# Varying a minibinder against tRNA (cytidine(34)-2'-O)-methyltransferase

Target, the methyltransferase from Pseudomonadota: MFDIVLVHPEIPPNTGNVIRLAANTGARLHLVEPLGFTLEDKQLKRAGLDYHDLATMQVHPSWPACRVALQGKPTYAFTSRAHQLYTDIRYGADDAFVFGAEAQGLPEKILGEFPAERRVRLPMRPGNRSLNLSNAVAIVVYEAWRQQGFR

Starting design, a 94-residue minibinder: GLTKEEREAIAEIRKVVAGLGKGPDEKAFIKAVMALARAAGLTKTQQSLVKLFGELVFDELVKALKDPSLSEAEKQETYDRLINALVNFAANNQ

Folding the sequences together gives this model.
């Protein structure tokens, strides 16, 4: 089972899309506070979720709390400043994928915990803005799942 | 592991569910769910997640109540499973 981690997500529709993605791919979803929105927002209900879709979702009060929950899993941080492409990684069946906030990405303190071999990027053409968070998550999860034969 | 406050909140949830047949009361259900989340020591954001989950669980409780294909024993089994899922969800977010 993959784990998806959103650190300090800011935009409710992006988180809503990732909740649905996690449910459809069988991944666990972790949100790390602070969030830039409230989970009481009706925008999450518009995703067509039922209680099964949320059953493995967690909210953590801090990154250290989330790290304890991920203990023993290979964990990758996704950042435009990494040297390795997301397709260069051999993903395991139980890997964790960590993504930063829409505007600022991962905080330096959190990113600094990842050695170079655990930092990964998605490629973009020069001069383009970063990918939407939910699109980036979907690309990574489906590549990792493809490598697992979609089992 | 459950504290007295957690046990009291769970008992209130079960009481609301036992009364579904006299008219579903989502406000009373969510009030009891929020009491559980507070008793579990969850952060404000974790309480909001448990509230959302509780609303979705309540929708499933009402579906089971109204399902003509379920016996009374099958309805009760479904209620127990949904209540346990809710309690476990709150505990997993501690």
């Amino acid at each position: 089972m993959f784990d998806i981690v959103l650190v300090h997500p800011e935009i409710p529709p992006n988180t809503g899309n990732v909740i649905r993605l996690a449910a459809n791919t069988g991944a666990r979803l972790h949100l790390v506070e602070p969030l830039g929105f409230t989970l009481e927002d009706k925008q999450l209900k518009r995703a067509g979720l039922d209680y099964h879709d949320l059953a493995t979702m967690q909210v953590h009060p801090s990154w250290p709390a989330c790290r304890v929950a991920l203990q023993g899993k290979p964990t990758y941080a996704f950042t435009s400043r990494a040297h390795q492409l997301y397709t260069d990684i051999r993903y395991g069946a139980d890997d964790a994928f960590v993504f930063g906030a829409e505007a600022q990405g991962l905080p330096e303190k959190i990113l600094g915990e990842f050695p170079a071999e655990r930092r990964v990027r998605l490629p973009m053409r020069p001069g383009n803005r970063s990918l939407n968070l939910s699109n980036a998550v979907a690309i990574v999860v489906y590549e990792a799942w493809r490598q697992q034969g979609f089992r | 592991g459950l504290t007295k406050e957690e046990r009291e909140a769970i008992a209130e949830i079960r009481k609301v569910v036992a009364g579904l047949g006299k008219g579903p009361d989502e406000k009373a259900f969510i009030k009891a769910v929020m009491a559980l989340a507070r008793a579990a020591g969850l952060t404000k954001t974790q309480q909001s997640l448990v509230k959302l989950f509780g609303e979705l669980v309540f929708d499933e409780l009402v579906k089971a109540l109204k399902d003509p294909s379920l016996s009374e024993a099958e309805k009760q089994e479904t209620y127990d499973r949904l209540i346990n899922a809710l309690v476990n969800f709150a505990a997993n977010n501690q």

The site combines hydrophobic target residues, including L39, Y51, L54, M57 and V59, with the charged E33, E40 and K45, many of them in loops. The binder meets it mainly through helices 3 and 4. All structures and outcomes here are computed, with no binding measurements behind them.

Each candidate mutates the working design, meaning the best binder so far, and is compared with it.

## 1. L49N

Problem: Would you expect L49N, in helix 3, to loosen the binder's hold on the target?

Solution: Yes, the predicted hold is far looser. The binder's L49 rests against target L39, M57 and V59. With asparagine, no reliable bound arrangement emerges, so its contacts cannot be described. A small polar amide is probably a poor partner for this hydrophobic patch. Leucine stays.

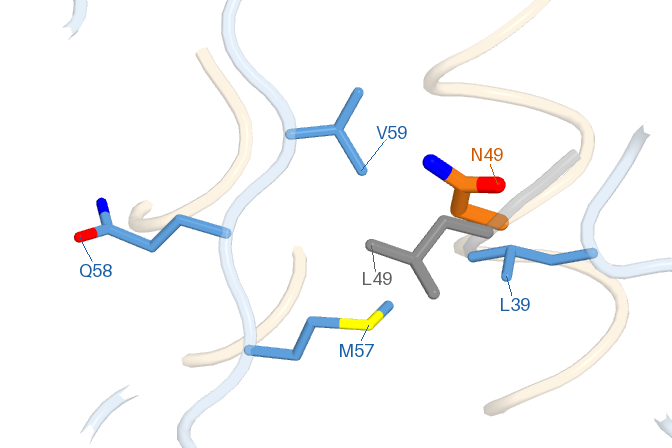
L49N beside target L39, M57, Q58 and V59, with the old side chain gray, the new one orange and target residues blue. Only one of the repeated predictions is pictured each time, with dashes for its possible hydrogen bonds; the description keeps to bonds found in a majority of the models.

## 2. N93Q

Problem: Does N93Q, in helix 4, leave the target bound more firmly than the working design does?

Solution: Yes, firmer binding is predicted. Asparagine lies against target Q58 and hydrogen-bonds to the backbone of V59. Glutamine gives up that packing but bonds to the backbone of both M57 and V59. Its extra methylene plausibly brings the same amide within reach of more of the target's main chain. N93Q is carried forward.

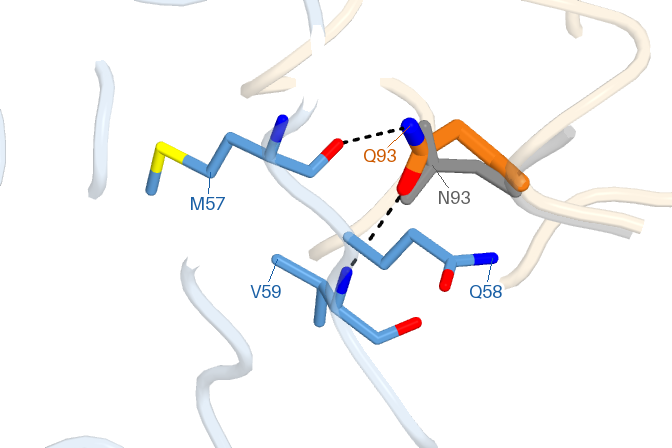
N93Q beside target M57, Q58 and V59.

## 3. L49Y

Problem: If we make L49Y in helix 3, do we lose affinity?

Solution: Yes, predicted affinity falls. Tyrosine keeps leucine's contacts with target L39, M57 and V59 and adds L35. However, binder L52 shifts away from target K45, binder E55 loses its salt bridge to that lysine, and binder T45 leaves target V59. The larger ring seems to fit only by disturbing its neighbors, so leucine remains.

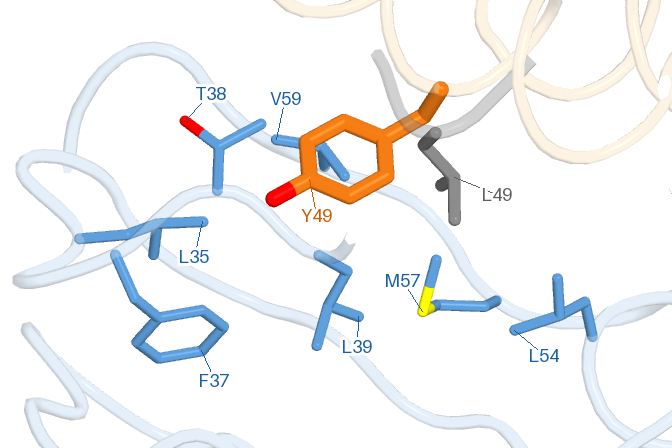
L49Y with target residues including L35, L39, M57 and V59.

## 4. L52W

Problem: Would you expect L52W, in helix 3, to loosen the binder's hold?

Solution: No, it tightens the modelled hold. Leucine touches target K45 and L54, while tryptophan also reaches the target's I19, L44 and L49. Elsewhere, binder T45 gains contact with target L39, and binder F89 loses target L54. The broad indole ring probably covers hydrophobic surface that leucine leaves open. L52W joins N93Q in the working design.

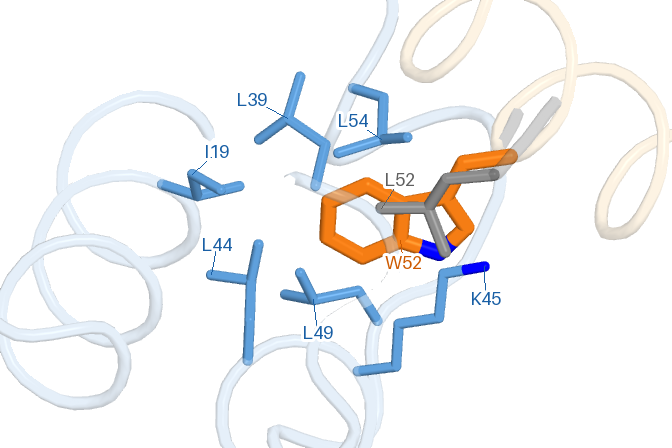
L52W among target I19, L39, L44, K45, L49 and L54.

## 5. F53L/E55D

Problem: Is the target bound more firmly with F53L/E55D, both in helix 3?

Solution: No, it is predicted to bind less firmly. Leucine at binder position 53 keeps target Y51 and L54 but loses A55. Aspartate at 55 only grazes target K45, where glutamate forms a salt bridge. Both side chains get shorter, so lost reach is a reasonable explanation, although the cost cannot be assigned to either alone. Neither is kept.

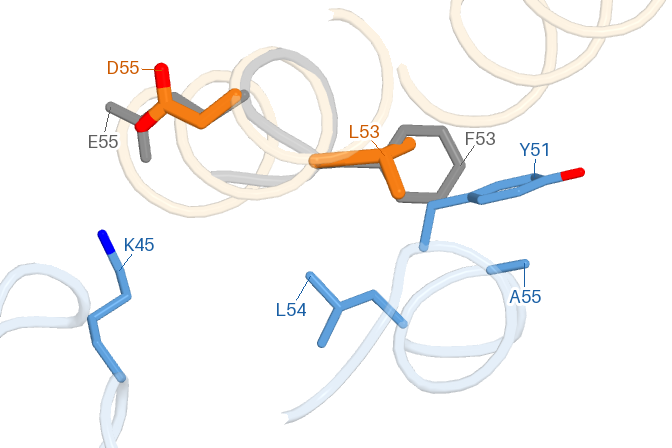
F53L/E55D beside target K45, Y51, L54 and A55.

## 6. Q46Y

Problem: Does making Q46Y, early in helix 3, cost affinity?

Solution: Yes, computed affinity falls sharply. Like glutamine, tyrosine lies against target V59 and hydrogen-bonds to its backbone. The losses appear nearby: binder T43 no longer bonds to target E33, and binder T45 parts from target L35 and L39. The bulky ring may unseat this end of the helix, though its own contacts do not explain the drop. Glutamine stays.

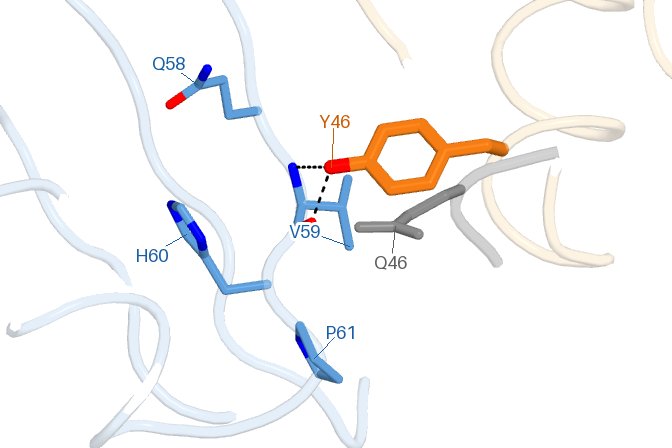
Q46Y beside target Q58, V59, H60 and P61.

## 7. S48K/L82M

Problem: Would you expect S48K/L82M, in helices 3 and 4, to loosen the hold?

Solution: No, the predicted hold is about the same. Binder S48 hydrogen-bonds to target E40, whereas lysine lies along E40 and bonds to target T38. Methionine at 82 touches target Y51 as leucine does. Binder T45 and V57 lose contact with target L35 and Y51, respectively. Gains and losses may cancel, and the working design is unchanged.

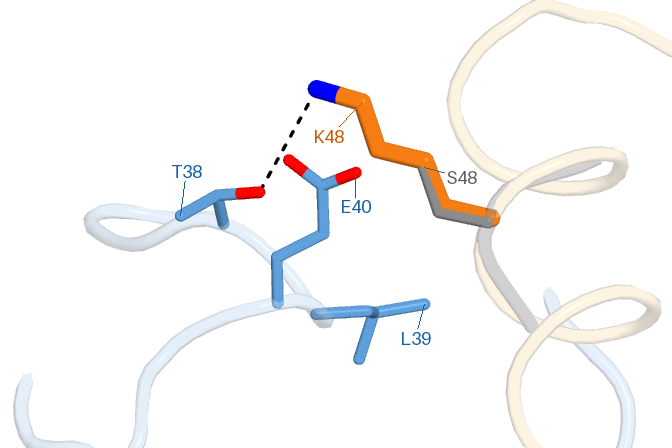
S48K beside target T38, L39 and E40.

## 8. W52D

Problem: Do you think W52D, in helix 3, leaves the target bound more firmly?

Solution: No, modelled binding is far weaker. Aspartate retains contact with target L44 but gives up the target's I19, K45, L49 and L54. It also sits against target D41, bringing negative charges together. Lost hydrophobic burial and charge repulsion probably both contribute. Tryptophan is retained.

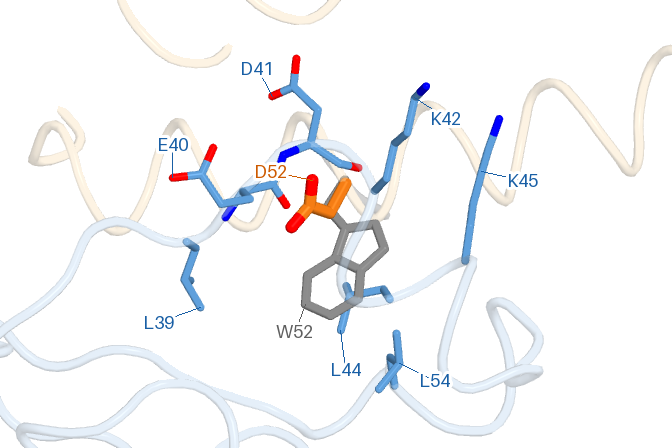
W52D with target residues including D41, L44, K45 and L54.

## 9. R14Y/N92Q

Problem: If we make R14Y/N92Q, in helices 1 and 4, do we lose affinity?

Solution: No, predicted affinity is roughly kept. Binder position 14 has no lasting contact with the target in either form. Glutamine at 92 preserves the binder's backbone hydrogen bond to target Q58, bonds to the backbone of target A55 and M57, and leans on T56 and Q58. The contacts do not explain why these additions bring no clear gain. Neither mutation is adopted.

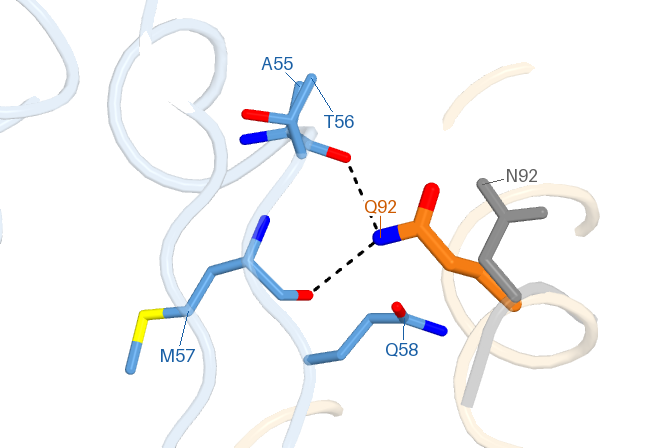
N92Q beside target A55, T56, M57 and Q58.

## 10. K51L

Problem: Would you expect K51L, in helix 3, to weaken the binder's grip?

Solution: No, the computed grip is essentially unchanged. In the working design, K51 forms a salt bridge with target E40, while leucine makes no consistent contact with the target. The bridge apparently adds little, as is common when water competes for charged groups. Lysine stays.

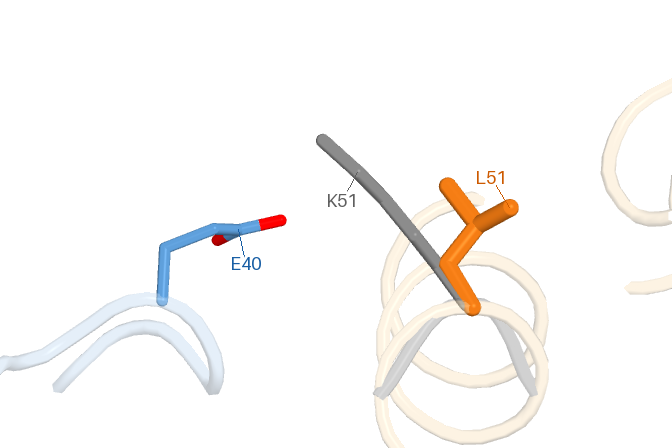
K51L beside target E40.

## 11. R81F

Problem: Does R81F, in helix 4, leave the target bound more firmly than the working design does?

Solution: No, it is predicted to bind about as firmly. Arginine only brushes target Y51, and phenylalanine settles against it. Binder L56, V57, E60 and L82 already touch that tyrosine, so another partner may have little to add. The mutation is not carried forward.

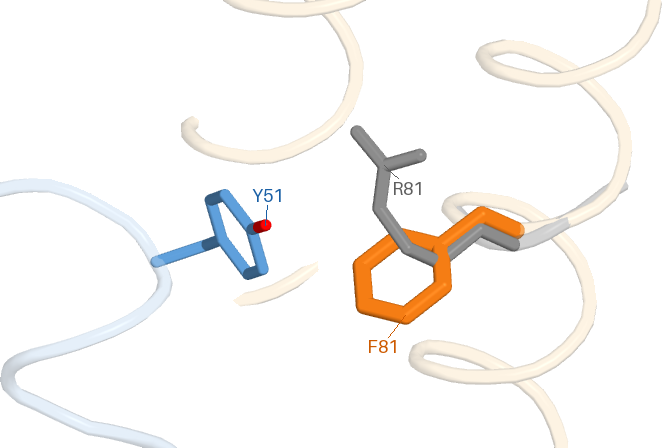
R81F beside target Y51.

## 12. L82V

Problem: Do we give up affinity by making L82V in helix 4?

Solution: No, modelled affinity stays about level. Valine is smaller than leucine but still meets target Y51. Together with the methionine in candidate 7, this suggests that binder position 82 accepts hydrophobic side chains of several shapes. The working design keeps leucine.

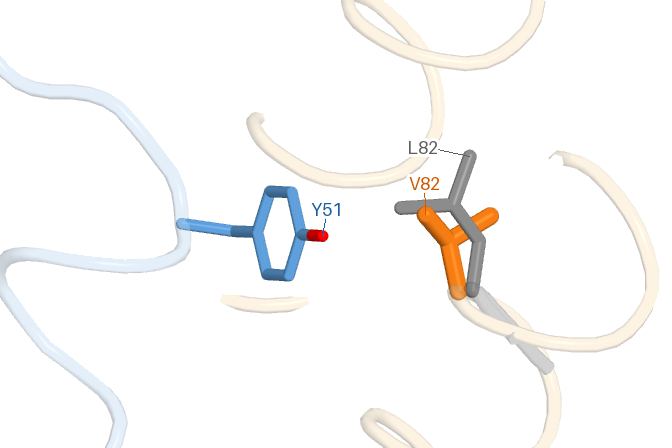
L82V beside target Y51.

## 13. L49K/F53I

Problem: Would you expect L49K/F53I, both in helix 3, to loosen the hold?

Solution: Yes, the predicted hold loosens greatly. Lysine at binder position 49 hydrogen-bonds to the backbone of target L54 and M57 but loses Q58 and V59. Isoleucine at 53 keeps target L54 and loses Y51 and A55. Hydrogen bonds from binder T43 to target E33 and from binder Q46 to target V59 also disappear. A charge in a hydrophobic patch and a missing aromatic ring could each be costly, and this pair cannot separate them. Both are dropped.

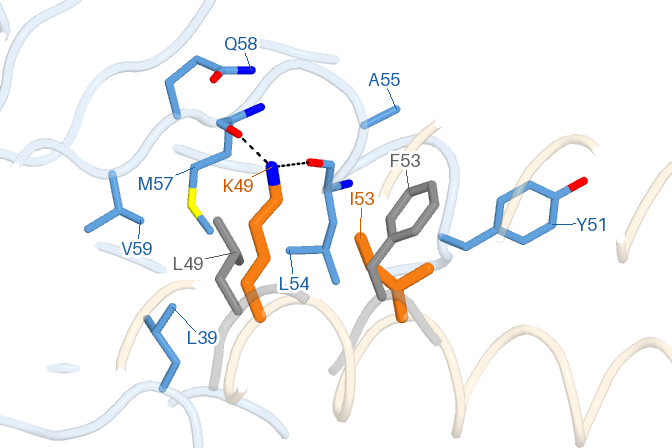
L49K/F53I among target L39, Y51, L54, A55, M57, Q58 and V59.

## 14. V57W

Problem: Is the target held more firmly after V57W in helix 3?

Solution: No, the computed hold is less firm. Valine and tryptophan both contact target Y51, and binder F89 even regains target L54, so the contacts offer no clear explanation. One possibility is that a large ring fits awkwardly among the binder side chains gathered around that tyrosine. Valine stays.

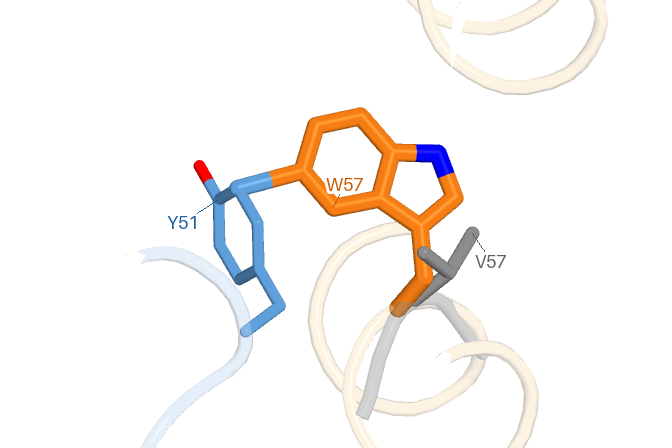
V57W beside target Y51.

## 15. E55Q

Problem: If we make E55Q in helix 3, do we lose affinity?

Solution: No, expected affinity is about the same. The salt bridge to target K45 becomes a hydrogen bond, and binder T45 loses touch with target L35. Glutamine has glutamate's length without its charge, which suggests that the charge is dispensable here. The working design keeps E55.

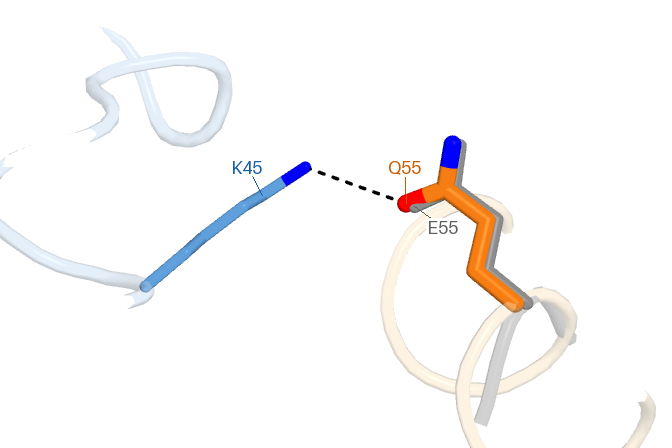
E55Q beside target K45.

## 16. E55R

Problem: Would you expect E55R, at the same position, to loosen the hold?

Solution: No, the modelled hold hardly changes. Arginine replaces the salt bridge with a positive charge near target K45, which would ordinarily be unfavorable. Both side chains are long and flexible, and water may screen their charges. As with E55Q, the pairing appears to matter little. The mutation is not adopted.

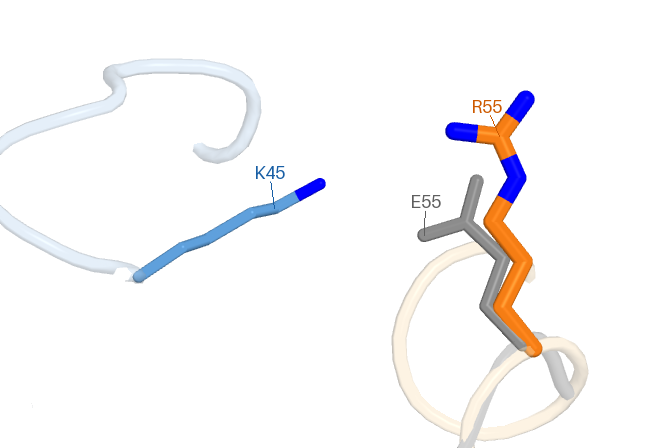
E55R beside target K45.

## 17. F53Y/N92L

Problem: Does F53Y/N92L, in helices 3 and 4, leave the target bound more firmly?

Solution: Yes, predicted binding is firmer. Tyrosine at binder position 53 preserves phenylalanine's contacts with target Y51, L54 and A55. Leucine at 92 trades a backbone hydrogen bond to target Q58 for packing against T56 and Q58. The gain could come from that packing, from tyrosine's hydroxyl or from both, since neither mutation is tested alone. Both are carried forward.

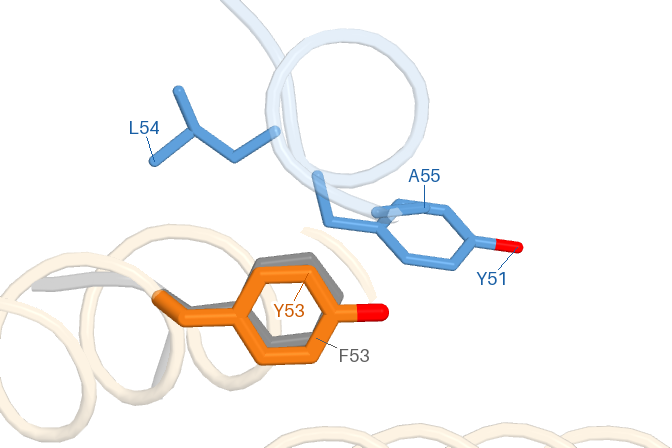
F53Y beside target Y51, L54 and A55.

## The final design

The best design overall carries L52W/F53Y/N92L/N93Q. It is predicted to bind far better than the start, and its interface is modelled with confidence.

Final sequence: GLTKEEREAIAEIRKVVAGLGKGPDEKAFIKAVMALARAAGLTKTQQSLVKWYGELVFDELVKALKDPSLSEAEKQETYDRLINALVNFAALQQ

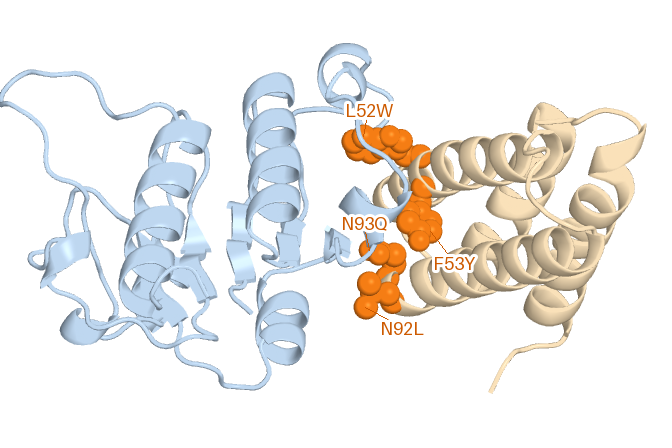
The whole final complex, with the target pale blue, the binder pale orange and side chains that differ from the start as orange spheres.

## What this target wants from a binder

The predictions favor a hydrophobic face on helix 3, with side-chain size matched to each position. Binder position 49 does best with leucine against target L39, M57 and V59. Position 52 benefits from tryptophan, which extends to target I19, L44 and L49. An aromatic ring at binder position 53 appears to suit target Y51, L54 and A55, although that evidence comes entirely from paired mutations.

Around this face, the favored design hydrogen-bonds to target E33 through binder T43 and T45, and to the target's backbone through glutamines at 46 and 93. Leucine at binder position 92 is favored in combination with tyrosine at 53.

The predictions argue against asparagine or tyrosine at binder position 49, and probably lysine too, as well as aspartate at 52 and bulky rings at 46 or 57. Binder positions 14, 48, 51, 81 and 82 tolerate the substitutions tried, and 55 accepts glutamine or arginine. Predicted binding here seems to depend more on well-fitted hydrophobic packing and particular hydrogen bonds than on the salt bridges to target E40 and K45.